Student: Which surface does this minibinder cover on its target, 5-formyltetrahydrofolate cyclo-ligase from Hoylesella shahii?
The target is MKQENKETTAVDVQPYIDALMHTFSPAATPEETTHFFTTAEVMAGMQQINPSLAVSAEQVAHALARAGFRLCNRPGSQGISFRWMFREKAPRGQDVRTK
The starting binder is SSFFMKILKDRMKRRLIEKLGMSEEEAEKLVDEYEEVFEKIIEEAKEKKDPAFVFKKGKEVIDEAIEIIKKKREENQ

Structure prediction before any mutation:
């Protein structure tokens, strides 16, 4: 008894990933990351736009990983959870070399 | 706060600082004034089931705010 929600096709997650990737690129390090989000936070964002989206946290994580996003393990504080590293793109130049 | 709200507020604050040289405190106060506008944008995106709308409309609102402030600065020059 697997995915029973057929009103959300296998590609419903992808439009949200695509929309994110117009604004963000996968960050490789915490230092270049502009936003840290847990899988639950990303999933909540998708469900905010489409409340009937029948997606699991595992499906969201898989889609993020497939798109090239990486997790950051942020130890050193209590209650650490893994967070995805997002880097907001510069509007035009990749002058991010300056920060 | 919500996923999209944080993204929109951070984007506006960064643009205000980088494009207009606002202090962080000044930018944050102005961004907070836009929370209701951003909430409406997110609600419209929800009605359309279109996450890209958040970023498109958000950009329009932020660009307009920057132009208004630029005009004020030109008048003070």
């Amino acid at each position: 008894m697997k995915q029973e929600n057929k009103e959300t096709t296998a590609v419903d997650v992808q439009p949200y990933i695509d929309a994110l990737m117009h604004t963000f690129s996968p960050a490789a390090t915490p230092e270049e990351t502009t936003h840290f989000f847990t899988t639950a936070e990303v999933m909540a964002g998708m469900q905010q736009i489409n409340p009937s989206l029948a997606v699991s946290a595992e499906q969201v994580a898989h889609a993020l990983a497939r798109a090239g996003f990486r997790l950051c393990n942020r130890p050193g504080s209590q209650g650490i959870s893994f967070r995805w590293m997002f880097r907001e793109k510069a509007p035009r130049g990749q002058d991010v070399r300056t920060k | 706060s919500s996923f999209f709200m944080k993204i929109l507020k951070d984007r506006m604050k960064r643009r205000l600082i980088e494009k207009l040289g606002m202090s962080e405190e000044e930018a944050e106060k102005l961004v907070d004034e836009y929370e209701e506008v951003f909430e409406k944008i997110i609600e419209e995106a929800k009605e359309k089931k279109d996450p890209a709308f958040v970023f498109k409309k958000g950009k329009e609102v932020i660009d307009e705010a920057i132009e208004i402030i630029k005009k004020k600065r030109e008048e003070n020059q």

Tutor: A largely hydrophobic patch formed by target helices carrying Leu20 and Ile49 and a strand carrying Phe37, with polar His35 and Glu88 nearby. All structures and effects on binding here are computed predictions, not measurements.

Student: Would leucine in place of the binder's Phe3 and glutamate in place of Asp10 strengthen its grip?

Tutor: No, the predicted grip is far weaker, with no reliable pose. In the first helix, Phe3 rests against target Leu20, Phe37, Val42 and Gly45, while Asp10 hydrogen-bonds to target His35. Leucine may underfill that patch, or glutamate overreach. The starting design remains the incumbent, our best so far.

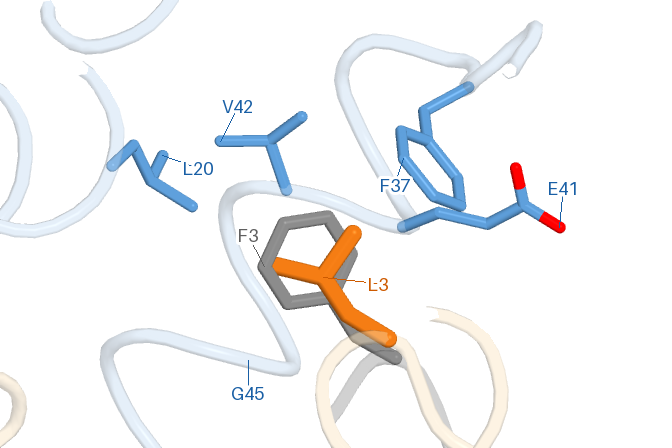
Leucine in place of Phe3 near target Leu20, Phe37 and Val42, with the old side chain gray, the new orange and target residues blue. Dashes in these pictures mark polar contacts in a single prediction; only those that persist from model to model count as bonds in the text.

Student: Do tyrosine in place of Phe4, serine in place of Asp10, arginine in place of Glu39 and glutamate in place of Lys59 make a weaker binder?

Tutor: Not weaker; stronger in the prediction, so this becomes the incumbent. Tyr4 keeps the packing on target Gly45 and Ile49. Ser10 still hydrogen-bonds to target His35 and now nestles against it. Binder Lys6 gains a salt bridge to target Glu41, and binder Arg11 meets target Thr23. Positions 39 and 59 make no lasting contact, and no single mutation can take credit.

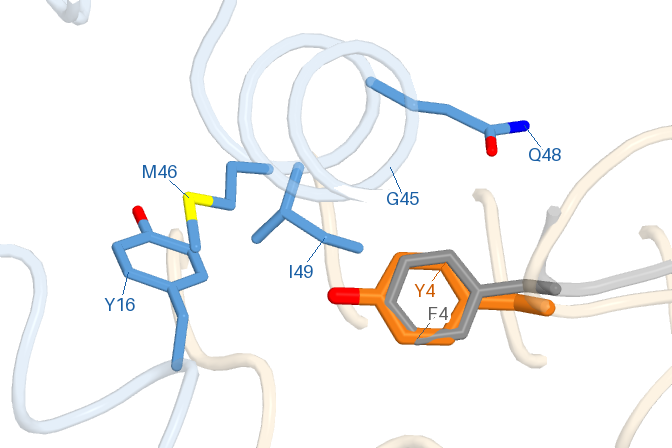
Tyrosine in place of Phe4, near target Gly45 and Ile49.

Student: Do arginine in place of Tyr4, phenylalanine in place of Arg14, valine in place of Ile42 and aspartate in place of Lys49 help or hurt?

Tutor: They hurt predicted binding badly, leaving no dependable pose. The variant puts charge where Tyr4 covers target Ile49, removes Arg14's salt bridge to target Glu88, and shortens the side chain against target Gln48. Any of these could matter.

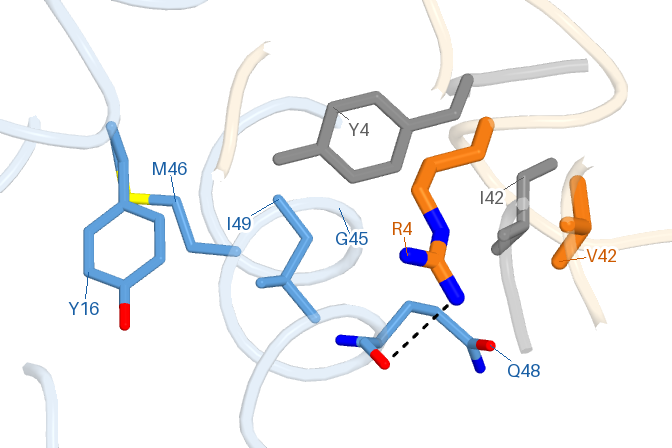
Arginine in place of Tyr4 and valine in place of Ile42, near target Gly45, Gln48 and Ile49.

Student: Does it bind better with arginine in place of Glu18 and glycine in place of Ala45?

Tutor: No, it is predicted to bind worse. Glu18's faint contact with target Gln94 disappears, while binder position 45 still just brushes target Ile49. Such small changes don't explain the decline.

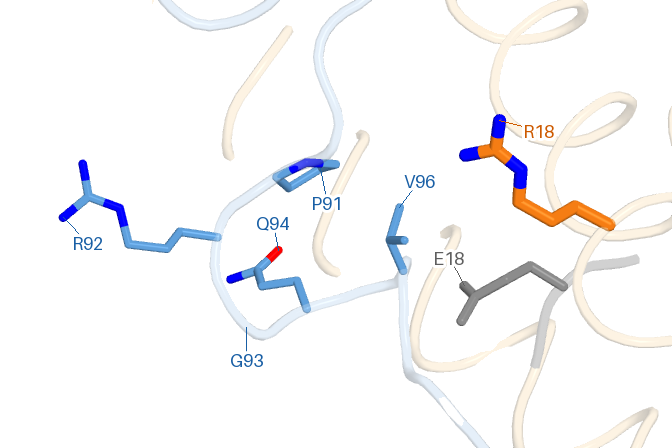
Arginine in place of Glu18, near target Arg92 and Gln94.

Student: How does binding change with tyrosine in place of Phe3, phenylalanine in place of Tyr4, leucine in place of Lys49 and lysine in place of Ala52?

Tutor: Predicted binding erodes sharply, and no convincing pose emerges. The starting design already accommodates Phe4, so suspicion falls elsewhere. Tyr3 may bury a hydroxyl among hydrophobic groups, or Lys52 may crowd target Ala19, which alanine only grazes.

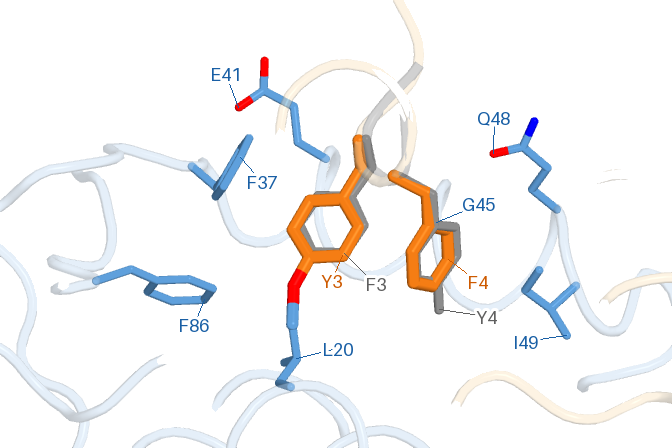
Tyrosine in place of Phe3 and phenylalanine in place of Tyr4, near target Leu20, Phe37 and Ile49.

Student: Do tryptophan in place of Phe3, phenylalanine in place of Ile42, glutamate in place of Asp50 and valine in place of Phe55 reduce binding?

Tutor: Yes, the model predicts a steep reduction and cannot place the binder reliably. Larger groups at 3 and 42 may not fit, and valine may cover less of target Ala19, Leu20 and Thr23 than Phe55 does.

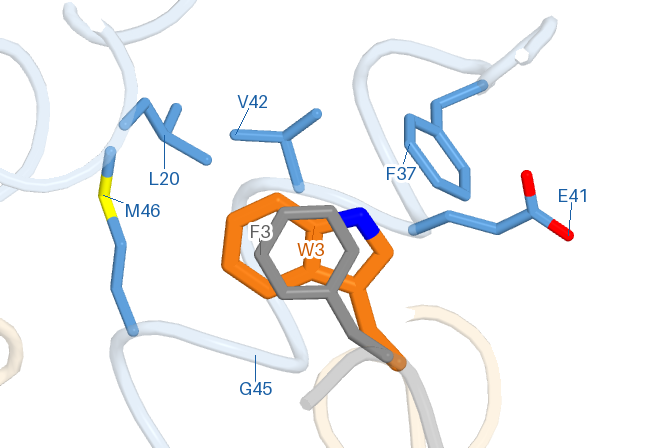
Tryptophan in place of Phe3, near target Leu20, Phe37 and Val42.

Student: Would methionine in place of Lys49 and asparagine in place of Asp50 strengthen the grip?

Tutor: No, predicted binding stays roughly where it was, and the incumbent stands. In this binder loop, methionine lies more fully against target Asn50, while position 50 still skims target Ile49. The two charges seem dispensable as a pair.

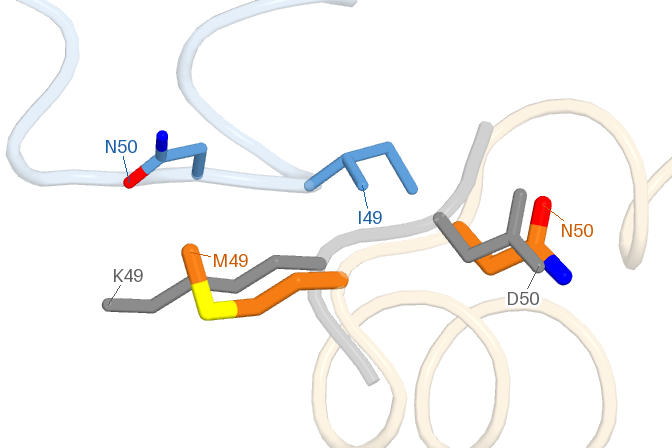
Methionine in place of Lys49 and asparagine in place of Asp50, near target Ile49 and Asn50.

Student: Is it a weaker binder with serine in place of Glu18, isoleucine in place of Leu30, methionine in place of Phe55 and valine in place of Ile69?

Tutor: Not weaker, just equivalent in the prediction, so it isn't adopted. In the third helix, Met55 keeps contact with target Ala19 and Thr23 but lets go of Leu20. The other three new residues make no steady contact.

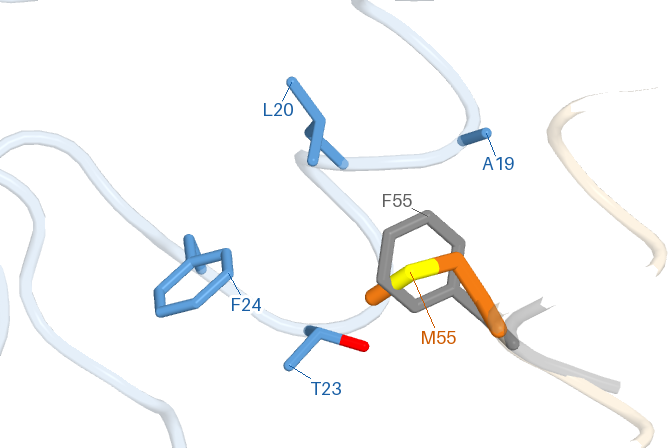
Methionine in place of Phe55, near target Ala19, Leu20 and Thr23.

Student: Do leucine in place of Arg11 and histidine in place of Arg14 help or hurt?

Tutor: Neither, computationally, so the arginines stay. Both salt bridges to target Glu88 go, as does binder Lys6's to target Glu41. But Leu11 still lies against target Thr23 and Glu88, and His14 hydrogen-bonds to Glu88, which may compensate.

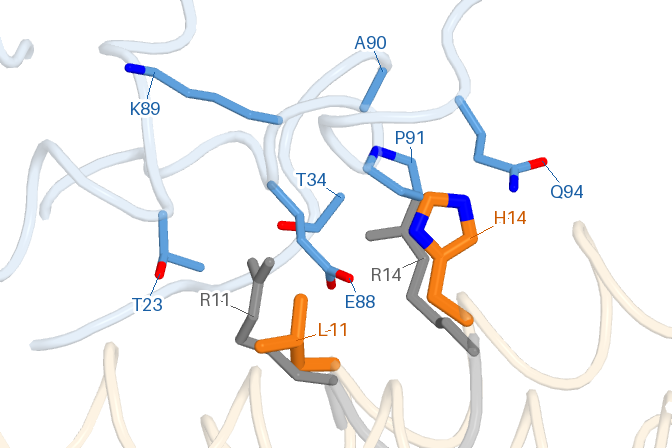
Leucine in place of Arg11 and histidine in place of Arg14, near target Thr23 and Glu88.

Student: Does it bind better with valine in place of Phe3, tyrosine in place of Arg11, serine in place of Arg14 and methionine in place of Pro51?

Tutor: No, far worse in the prediction, with no trustworthy pose. Valine probably cannot span Phe3's patch, but the variant also removes both arginines facing target Glu88 and the proline seated on target Tyr16 and Ala19.

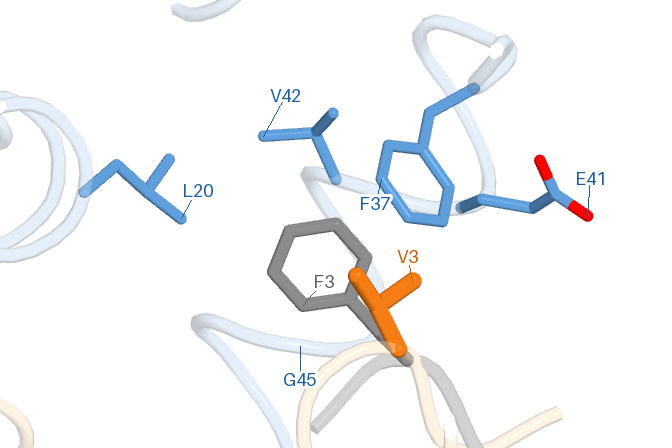
Valine in place of Phe3, overlaid on the incumbent's pose, near target Leu20, Phe37 and Val42.

Student: What happens with alanine in place of Glu18, leucine in place of Lys49, isoleucine in place of Pro51 and arginine in place of Ala52?

Tutor: Predicted binding erodes greatly. Yet Ile51 adds contact with target Ile49, Arg52 leans on target Ala19, Leu49 meets target Asn50, and Tyr4 hydrogen-bonds to the backbone of target Gly45. Binder Ile42 loses target Gln48, but the contacts hardly explain the drop. Perhaps proline's rigidity helps start the third helix.

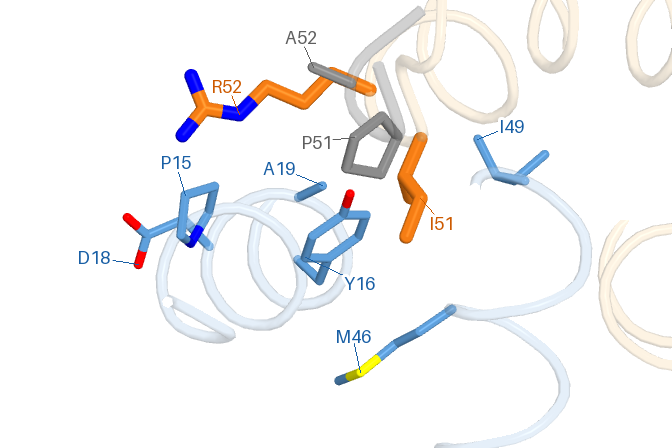
Isoleucine in place of Pro51 and arginine in place of Ala52, near target Tyr16, Ala19 and Ile49.

Student: Do serine in place of Glu18 and methionine in place of Phe55, by themselves, reduce binding?

Tutor: No, predicted binding holds, and the incumbent stays. Ser18 loses the faint touch on target Gln94, and Met55 now reaches target Leu20, Thr23 and Phe24. A flexible hydrophobic chain apparently serves as well as the ring.

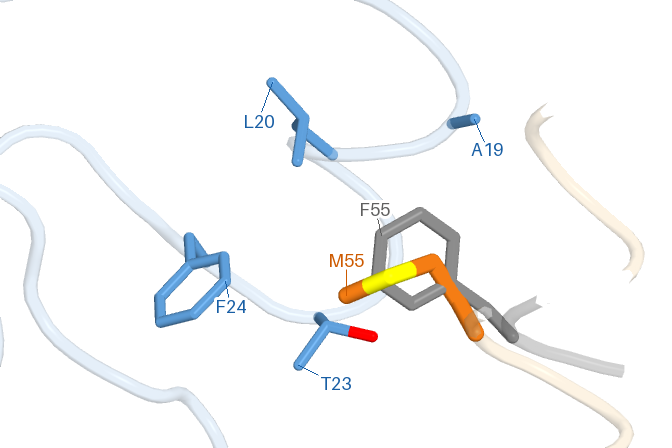
Methionine in place of Phe55, near target Leu20, Thr23 and Phe24.

Student: Would leucine in place of each of Arg11, Lys49 and Ala52 strengthen the grip?

Tutor: No, the modelled grip is far weaker and the pose uncertain. Leu11 is tolerated alongside His14, which points toward 49 or 52. Leu49 and a larger residue at 52 coincide in three poor variants, so their effects cannot be separated.

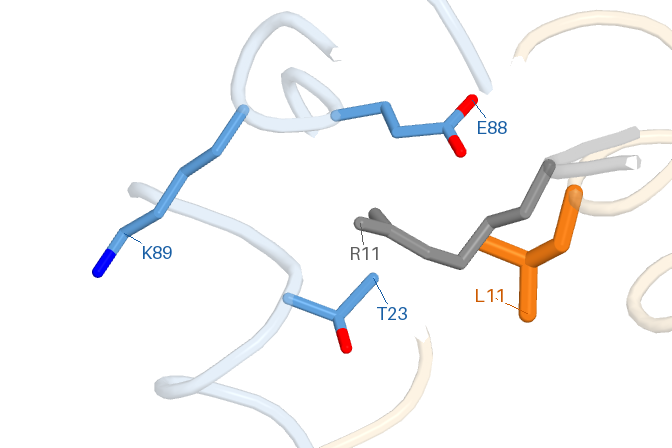
Leucine in place of Arg11, overlaid on the incumbent's pose, near target Thr23 and Glu88.

Student: Do arginine in place of Phe3, aspartate in place of Glu18 and leucine in place of Phe55 make a weaker binder?

Tutor: Yes, a much weaker one by prediction, without a credible pose. Burying arginine against target Leu20, Phe37 and Val42 is the likeliest cost, since positions 18 and 55 tolerate some change.

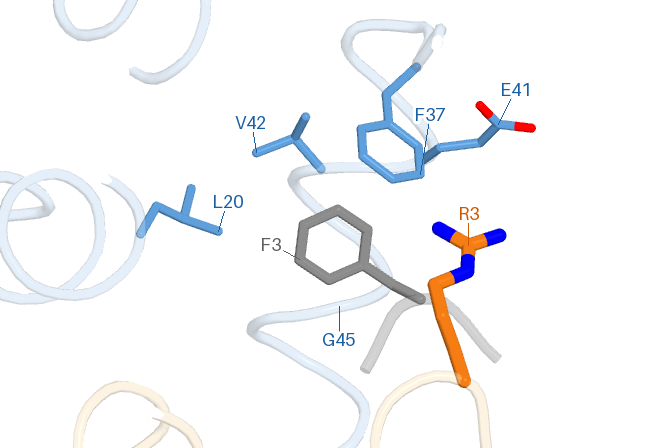
Arginine in place of Phe3, near target Leu20, Phe37 and Val42.

Student: Do glutamate in place of Lys19 and lysine in place of Glu64 help or hurt?

Tutor: They help predicted binding, giving a new incumbent. Lys19 grazes target Arg92, whereas Glu19 grazes target Pro91, and position 64 has no steady contact. Removing positive charge near that arginine may ease repulsion, though the contacts don't settle it.

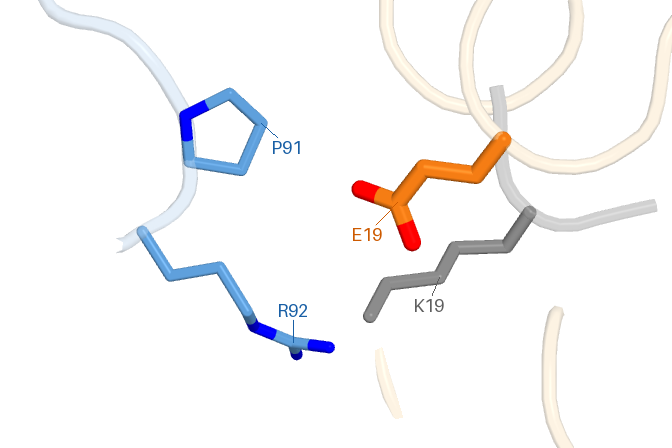
Glutamate in place of Lys19, near target Pro91 and Arg92.

Student: Does it bind better with glycine in place of Ala45, methionine in place of Phe55 and glutamate in place of Lys57?

Tutor: Yes, it is predicted to bind better, and all three are kept. Met55 rests on target Ala19 and Thr23, and binder Lys46 gains contact with target Gln48. Binder Gly45 still brushes target Ile49, and Glu57 makes no steady contact. Glycine appears earlier in a poorer variant and methionine in neutral ones, so the cause is unclear.

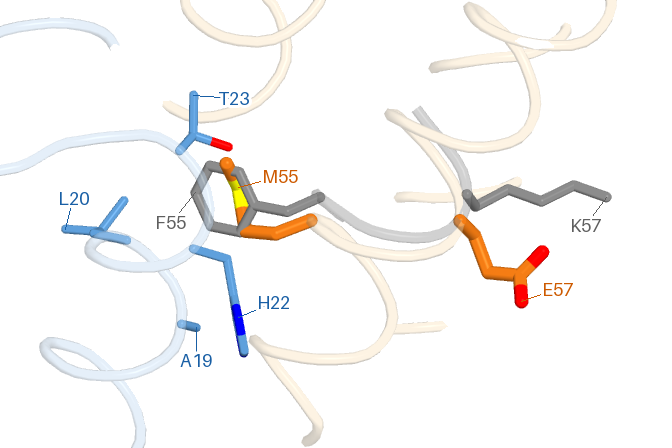
Methionine in place of Phe55 and glutamate in place of Lys57, near target Ala19 and Thr23.

Student: Which design is best overall?

Tutor: That one, with a confidently modelled interface and far better predicted binding than the start. It carries Tyr4, Ser10, Glu19, Arg39, Gly45, Met55, Glu57, Glu59 and Lys64.
Its sequence is SSFYMKILKSRMKRRLIEELGMSEEEAEKLVDEYEEVFRKIIEEGKEKKDPAFVMKEGEEVIDKAIEIIKKKREENQ

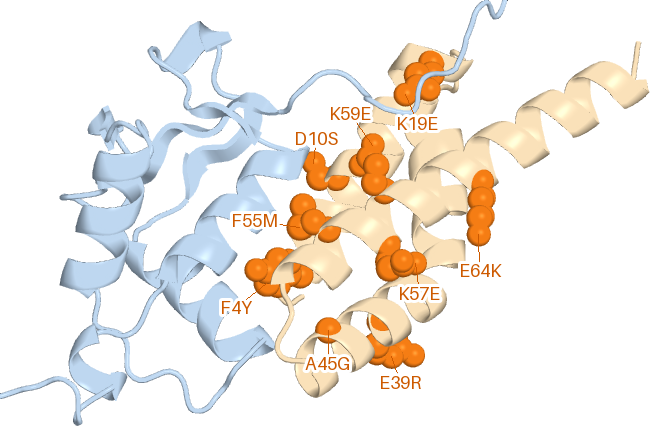
The final complex, with the target pale blue, the binder pale orange and side chains that differ from the start as orange spheres.

Student: So what does this target want from a binder?

Tutor: The predictions favor a hydrophobic center: Phe3 on target Leu20, Phe37 and Val42, Ile7 on target Phe24 and Phe37, an aromatic at 4 over target Gly45 and Ile49, Pro51 against target Tyr16, and methionine or phenylalanine at 55 by target Ala19 and Thr23. Around it, they favor a small hydrogen-bonding residue at 10 for target His35 and a hydrogen-bond donor at 14 for target Glu88, with arginine at 11 or leucine when paired with His14. Glutamate at 19 may suit the loop around target Arg92.

They argue against replacing Phe3 or Pro51, putting arginine at 4, or enlarging Ala52 alongside Leu49. Each accompanies large predicted losses, though always together with other mutations.